The target is a bacterial metalloregulator, an ArsR/SmtB family transcription factor.

Target sequence: MENVLKLMKALSDETKLRIMFLLLEEELCVCELESVLGMEQSRISHALRVLRESGLISERRQAKWMFYKAADLPLALKAYLTEEAETDPRSKGDRIAASELLSSDKPRSKRCPLRDKD

Starting minibinder sequence: GEALEEIEREFRRALRAMGAFADALEELEEEAEKRGDEELLAKFDELHEELEEAFSRFLAFFVALKRALREEEEEENG

Computed backbone of the complex, before any changes:
């Protein structure tokens, strides 16, 4: 974490928190985040850029896809996010939706049209 | 219980206020950069480390408090 102010702003932002709660457990792409959160791609992409620039998430490119996961977080921050993710009712709903999406019979490429080319 | 729900609600309220405070601090830093106020900018660099430590302790305190209150709740109900 290079900038505590960015961290404070991220923890006050509901969309960024929902994304963080999901990425603590799963590596997801934008399409999957859109599906789970029910938000427009541009809103998700903007939040992901801010979180990446804040050092809270990392990205991995595989072919033409970008995957995101939580970065290695300081102990206090990770403990807070983990505790909230397990007790916040909205986070529980988001995580159930993600689990169902990832465990479906459909391959991941069919859940995201841009991945069909792999 | 009711005490745990209230403290969780108030903590979220405190975090939102800290976000607004962070916005104000960023604006102040931007103004200092525009003016070329090198002394204030150097002070901000120093204070950011102090703020980071304080914020980390604040988060750790809340996690510990929440766990303690949950444990008391389980003892009363169990």
């Amino acid at each position: 974490m290079e900038n505590v102010l960015k961290l404070m702003k991220a923890l006050s932002d509901e969309t960024k928190l929902r994304i963080m709660f999901l990425l603590l457990e799963e590596e997801l792409c934008v399409c999957e985040l859109e599906s789970v959160l029910g938000m427009e791609q541009s809103r998700i992409s903007h939040a992901l850029r801010v979180l990446r620039e804040s050092g809270l998430i990392s990205e991995r490119r595989q072919a033409k896809w970008m995957f995101y996961k939580a970065a290695d977080l300081p102990l206090a921050l990770k403990a807070y996010l983990t505790e909230e993710a397990e007790t916040d009712p909205r986070s529980k709903g988001d995580r159930i939706a993600a689990s169902e999406l990832l465990s479906s019979d459909k391959p991941r490429s069919k859940r995201c049209p841009l991945r069909d080319k792999d | 219980g009711e005490a745990l729900e209230e403290i969780e609600r108030e903590f979220r309220r405190a975090l939102r206020a800290m976000g607004a405070f962070a916005d104000a601090l960023e604006e102040l830093e931007e103004e200092a950069e525009k003016r070329g106020d090198e002394e204030l900018l150097a002070k901000f660099d120093e204070l950011h480390e102090e703020l980071e430590e304080a914020f980390s302790r604040f988060l750790a305190f809340f996690v510990a408090l929440k766990r303690a209150l949950r444990e008391e709740e389980e003892e009363e109900n169990g």

Every structure and binding outcome here is a computed prediction rather than a measurement.

## Design 1

Q: What is the expected affinity change for A22L/L51A/A60G/F62D, with the starting binder as the baseline?

A: A large predicted decrease. In the baseline, binder A22 sits against target L5, M8 and K9, binder L51 against target V4 and M8, and binder F62 against target Y80. Binder A60 has no regular partner. The variant cannot be placed reliably, so its contacts are unknown. Crowding at 22, lost hydrophobic surface at 51 and 62, and a helix-loosening glycine could all contribute.

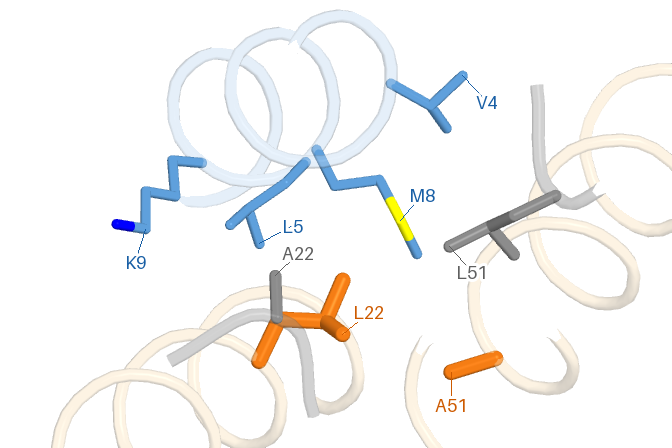
Binder swaps A22L/L51A beside target V4, L5, M8 and K9, with old side chains gray, new ones orange and target residues blue. Here and below, any dashes link polar atoms that lie close in one sampled model; only those that persist from model to model count as bonds in the text.

## Design 2

Q: How would you characterise the effect of L15I/E52Y on binding?

A: Favourable: predicted binding improves, and this becomes the baseline. Binder E52 meets only target V4, whereas tyrosine also reaches L7, and a ring plausibly suits that hydrophobic patch better than a carboxylate. Binder position 15 meanwhile shifts from target Y80 to S12, and binder H48 gains target V4 and L5. Either swap could be responsible.

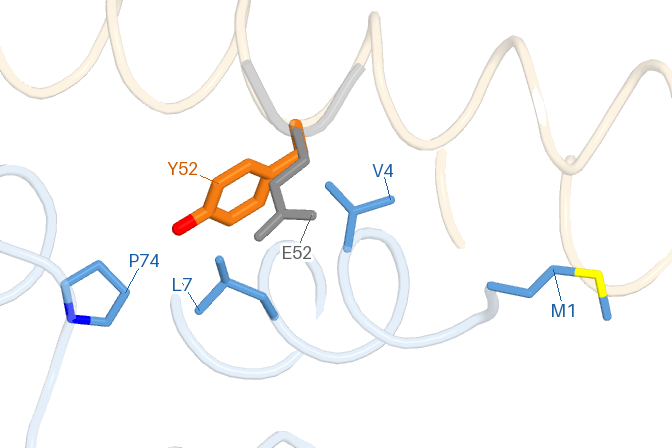
Binder swap E52Y with target M1, V4, L7 and P74.

## Design 3

Q: True or false: would I15M/L51I/L59Y/R70K outperform the baseline in binding the target?

A: False, it is predicted to underperform badly. On the binder's second helix, I51 keeps target V4 but loses M8, while Y59 spreads from target Y80 onto L11, A76 and L77. Binder M15 trades target S12 for L11, and binder K70 retains the salt bridge to target E83. Perhaps tyrosine crowds its site, or the loss at target M8 outweighs the added contact.

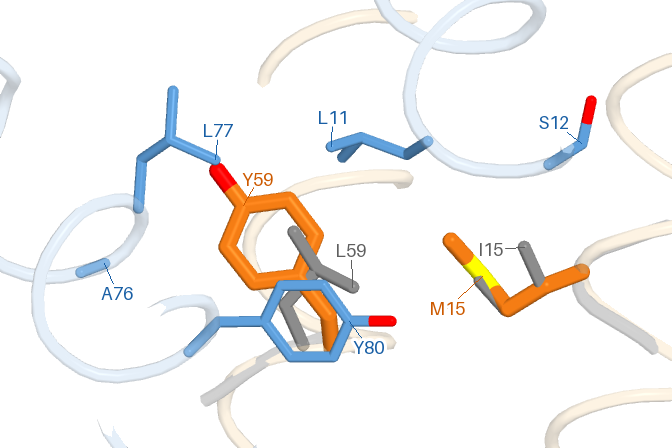
Binder swaps L59Y/I15M with target L11, S12, A76, L77 and Y80.

## Design 4

Q: Is binding to the target preserved in A22V/R70Q?

A: No, predicted binding is sharply reduced. Binder V22 meets the same target residues as alanine, L5, M8 and K9, but nearby binder D23 and E26 lose packing against target K9 and L5, respectively. The branched side chain may wedge the helices apart. Neutral Q70 on the binder also gives up the salt bridge to target E83, another possible cause.

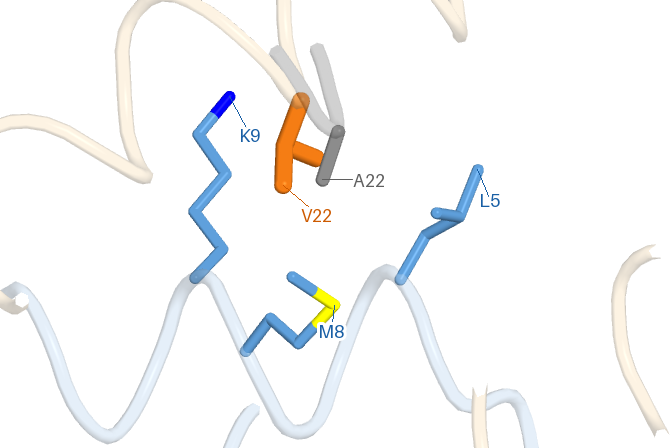
Binder swap A22V with target L5, M8 and K9.

## Design 5

Q: If E8R/F62Y/K66H were made, would you call the result a stronger or weaker binder?

A: Stronger, by prediction, and all three swaps enter the baseline. Binder E8 has no lasting contact, but arginine lies against target E84 and T87 and forms a salt bridge with E84. Reversing the charge plausibly suits this acidic stretch.

Binder Y62 settles against target Y80, which phenylalanine only grazes. Binder H66 replaces lysine's bonds to target E84 and T87 with a hydrogen bond to E83. The unchanged binder R12 also gains target E14, L17 and the backbone of L11. The credit belongs to the set.

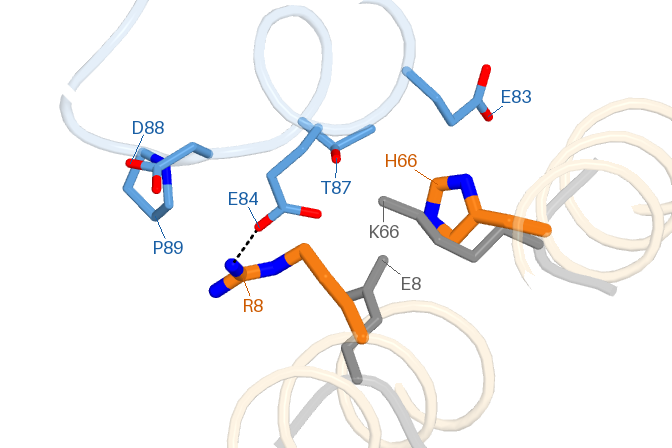
Binder swaps K66H/E8R with target E83, E84, T87, D88 and P89.

## Design 6

Q: What affinity change would you expect for D23E/A24F?

A: None to speak of is predicted, so the baseline stays. Binder D23 forms a salt bridge with target K9, which the longer glutamate only brushes. Binder position 24 stays off the target with either side chain. The salt bridge seems dispensable, perhaps because binder E26 also pairs with that lysine.

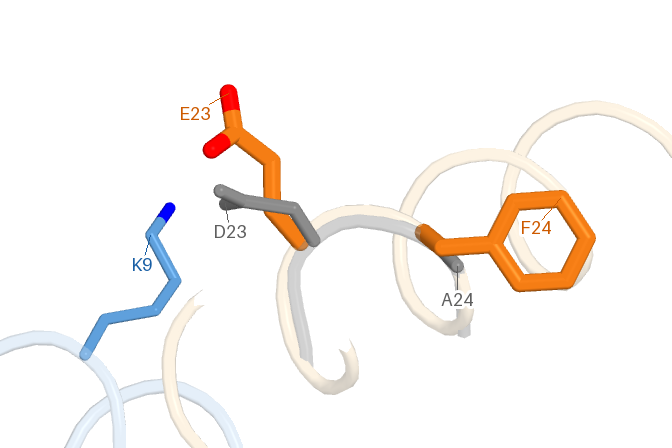
Binder swaps D23E/A24F with target K9.

## Design 7

Q: How does L4A/I15L/M18A affect binding to the target?

A: The effect is neutral: modelled binding is about the same, and the swaps are set aside. Binder L15 leaves target L11 and S12 for Y80, binder A18 scarcely reaches target M8, and position 4 remains outside the interface. Binder R12 loses the backbone of target L11 but gains salt bridges to E84 and D88. Gains and losses may cancel.

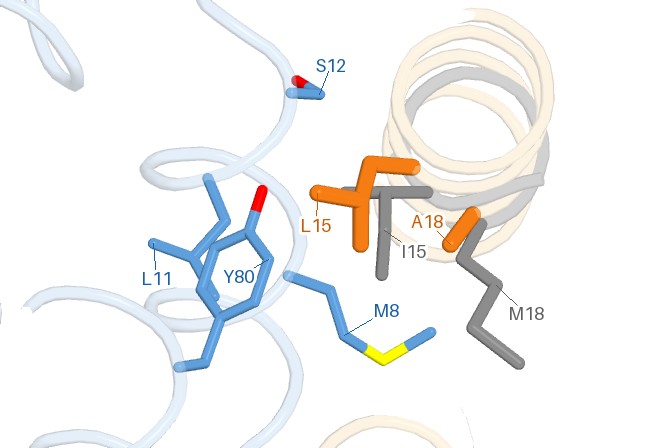
Binder swaps I15L/M18A with target M8, L11, S12 and Y80.

## Design 8

Q: True or false: would M18A/F61G/E75A bind better than the baseline?

A: False, the two are predicted to tie, and the baseline holds. Here binder A18 still touches target M8, as methionine does, while binder positions 61 and 75 have no consistent partner before or after. A long side chain at 18 appears unnecessary.

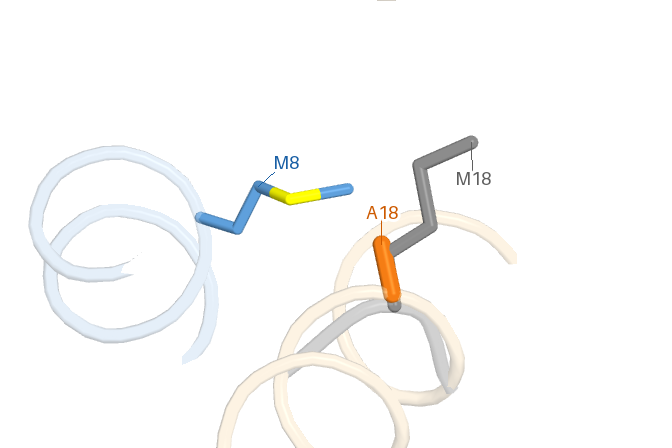
Binder swap M18A with target M8.

## Design 9

Q: Does L25A/R67F preserve binding to the target?

A: No, computed binding falls steeply. Binder R67 lies against target E83 in a salt bridge, whereas phenylalanine cannot pair with the acid and finds no other partner. Binder A25 still touches target L5, though with less hydrophobic surface to offer than leucine. The swaps sit at opposite ends of the interface, and either could do the damage.

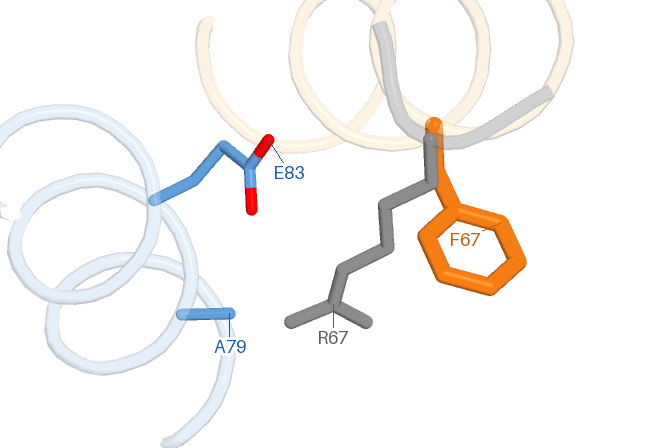
Binder swap R67F with target A79 and E83.

## Design 10

Q: Would F11K/I15S/E26D make a stronger or weaker binder?

A: Weaker, the prediction says. All three lie on the binder's first helix. Binder K11 stays against target Y80 and adds a salt bridge to E84, but binder R8 loses its own bridge to that acid. Binder S15 only skims target L11, S12 and Y80, where isoleucine rests on the first two. Binder D26 still pairs with target K9 but loses L5. Thinner hydrophobic packing is a plausible cause.

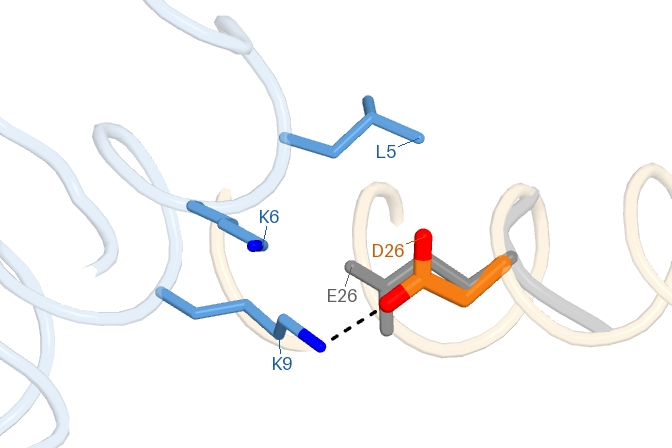
Binder swap E26D with target L5, K6 and K9.

## Design 11

Q: What is the expected affinity change for R8K/R12Y/Y62K?

A: A large decrease is predicted. Binder K8 loses arginine's hold on target E84 and T87 despite keeping its charge. Binder Y12 gives up target L11, E14, L17 and Y80 for a hydrogen bond to E84. Binder K62 also turns to target E84, leaving Y80. Converging on that acid seems a poor exchange for the arginines' reach and the ring's packing.

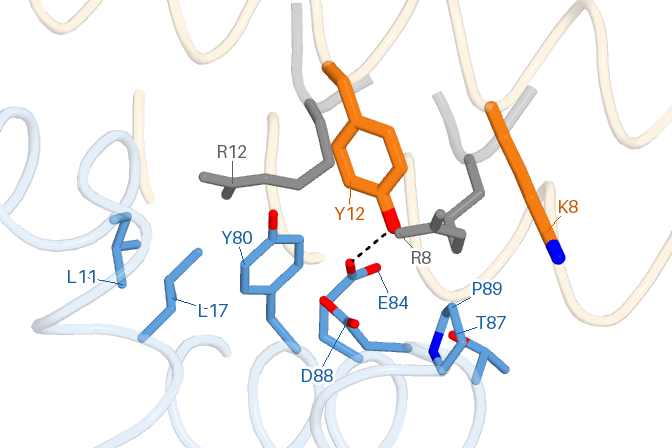
Binder swaps R12Y/R8K with target L11, L17, Y80, E84, T87, D88 and P89.

## Design 12

Q: How would you characterise the effect of I15L/M18A/D23E/H48K?

A: Favourable: computed binding improves, and the baseline takes all four swaps. Binder L15 moves from target L11 and S12 to Y80, while binder A18 and E23 loosen from target M8 and K9, respectively. Binder R8 gains hydrogen bonds to target T87, and binder R12 a salt bridge to target E84.

Only H48K is absent from the earlier ties, but it is never tested alone, and lysine touches target V4 and L5 just as histidine does. The contacts do not settle why this combination helps.

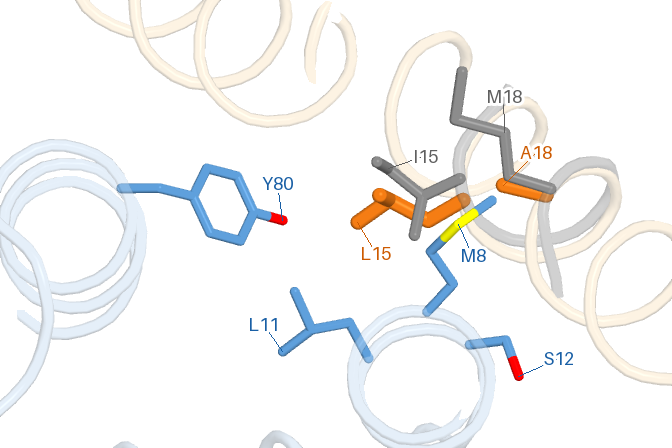
Binder swaps I15L/M18A with target M8, L11, S12 and Y80.

## Design 13

Q: True or false: would S56T/E75A outperform the baseline?

A: False, predicted binding is level, so neither swap is kept. Binder position 56 only grazes target A76 as serine or threonine, and position 75 stays clear of the target. The added methyl group apparently finds little to bury itself against.

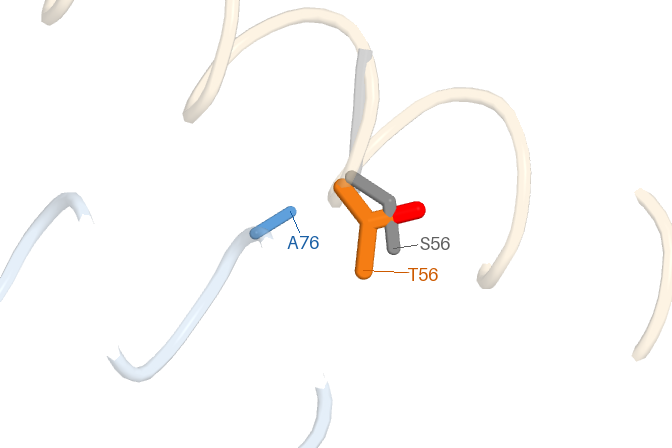
Binder swap S56T with target A76.

## Design 14

Q: Is binding preserved in K48H/Y52E/Y62F/H66K?

A: No, modelled binding is greatly reduced. Each swap restores a starting residue on the second helix. Binder H48 loses target V4, binder E52 loses target L7, and binder F62 lacks the hydroxyl to hydrogen-bond with target E84. Binder K66 leaves target E83 to bond with E84 and T87, while binder R8 loses its salt bridge to target E84, perhaps through competition. This supports the four baseline residues as a group.

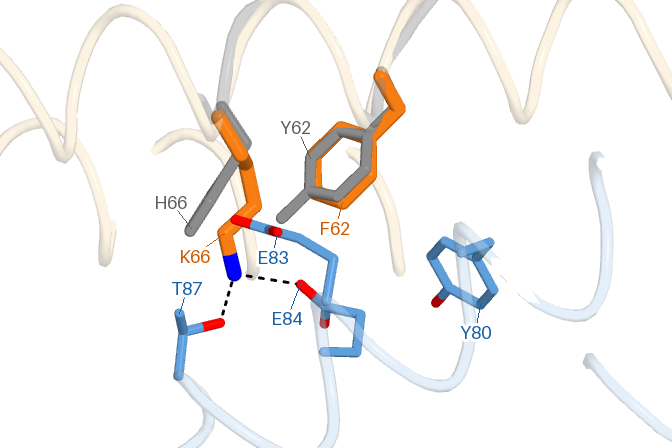
Binder swaps H66K/Y62F with target Y80, E83, E84 and T87.

## Design 15

Q: If L51W/H66D were made, would the binder be stronger or weaker?

A: Much weaker, as predicted. Binder D66 puts a negative charge beside target E83, where histidine offers a hydrogen bond, so repulsion is likely. Binder R8 also loses its bonds to target E84 and T87. Binder W51 adds target L5 to leucine's V4 and M8, but its bulk may carry a cost of its own.

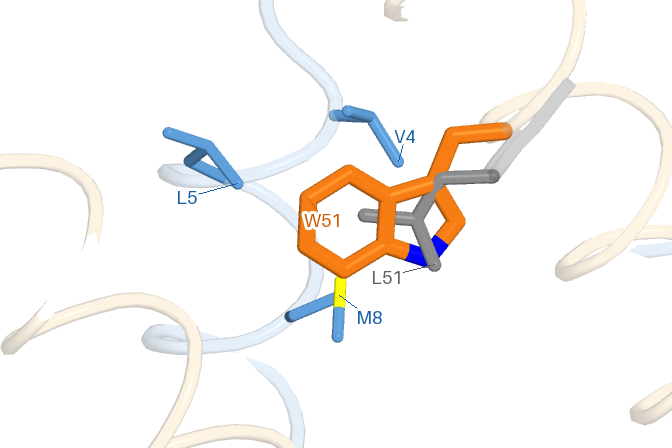
Binder swap L51W with target V4, L5 and M8.

## Design 16

Q: What change in affinity is expected for F11I/R16Y?

A: A predicted decrease. Binder I11 still meets target Y80. Binder Y16 rests on target S12, which arginine only brushes, and hydrogen-bonds to target E14, while binder R8 loses a hydrogen bond to target T87. These contacts offer no clear explanation, though a ring at 11 may fit target Y80 better than isoleucine does.

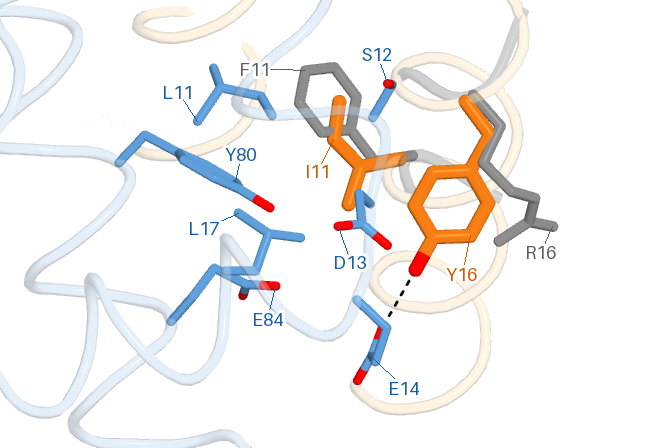
Binder swaps R16Y/F11I with target L11, S12, D13, E14, L17, Y80 and E84.

## Design 17

Q: What effect does R8Y/L15K/L25Q/E26D have on binding?

A: An unfavourable one: predicted binding suffers heavily. Binder Y8 hydrogen-bonds to target E84 and D88 but cannot form arginine's salt bridge. Binder K15 adds polar bonds to target L11, Y80 and E84, possibly displacing binder R12, which loses target L17, Y80 and E84. Binder Q25 brings a polar group to hydrophobic target L5, and binder D26 again falls short of that leucine.

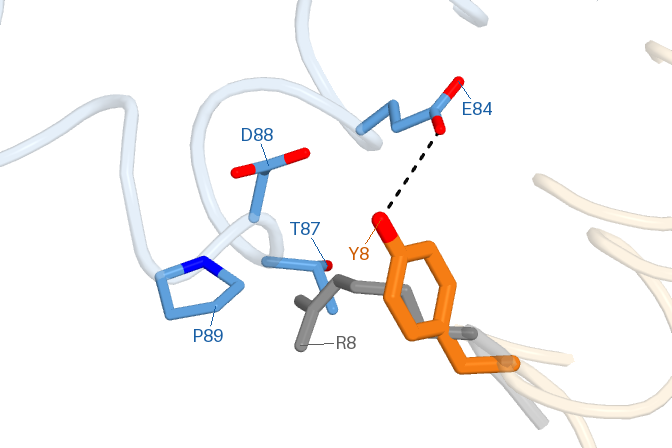
Binder swap R8Y with target E84, T87, D88 and P89.

## Design 18

Q: True or false: would A3M/A17E/F58M/E75A beat the baseline at binding the target?

A: False, the prediction is a tie, and the baseline stands. None of these binder positions holds a contact with the target before or after, which probably explains their tolerance of new sizes and charges.

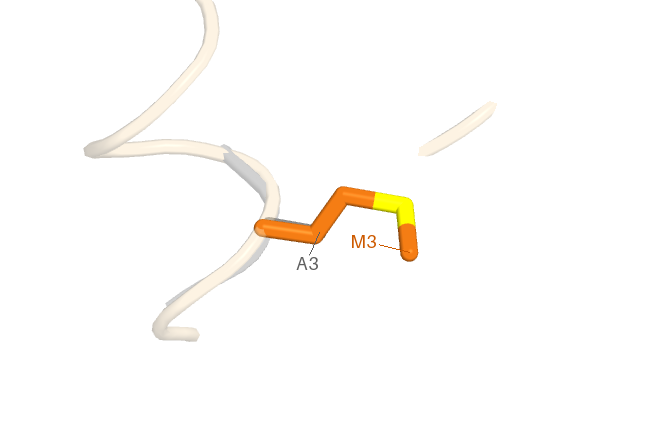
Binder swap A3M, with no target residue near enough to draw.

## What the target wants

The best design overall is design 12, predicted to bind far better than the start. It carries E8R/M18A/D23E/H48K/E52Y/F62Y/K66H, with position 15 back at leucine.

Final sequence: GEALEEIRREFRRALRAAGAFAEALEELEEEAEKRGDEELLAKFDELKEELYEAFSRFLAFYVALHRALREEEEEENG

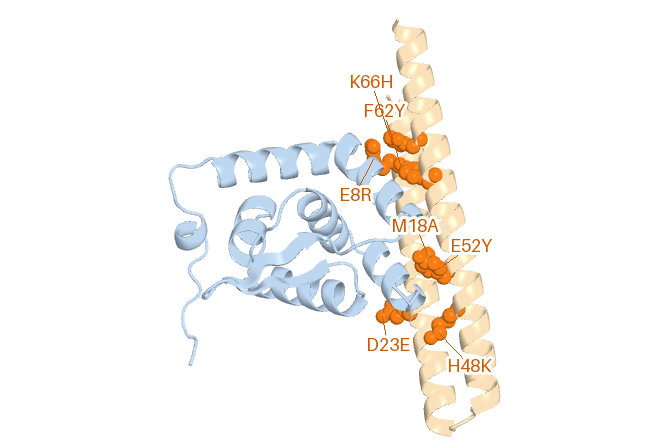
The final complex, with the target pale blue, the binder pale orange and side chains that differ from the start as orange spheres.

Because the swaps come in groups, preferences at single positions are inferences. Along target V4, L5, L7, M8 and L11, the predictions favour a fitted hydrophobic face on the binder: small A22, leucines at 25 and 51, and rings at 52 and 55. Binder K48 and E26 border it with long side chains, the glutamate pairing with target K9. Around target Y80, they favour hydrophobic and aromatic packing from binder F11, L15, L59, Y62 and V63.

At target E83, E84, T87 and D88, the predictions favour binder arginines at 8, 12, 67 and 70, with hydrogen bonds from binder Y62 and H66. Binder positions 18, 23 and 56 appear more forgiving.

They disfavour designs that add bulk at binder positions 22, 51 or 59, trim 25, 26 or 51, or add lysines that may compete for target E84. They also argue against removing the positive charges facing target E83 or placing an acid beside it.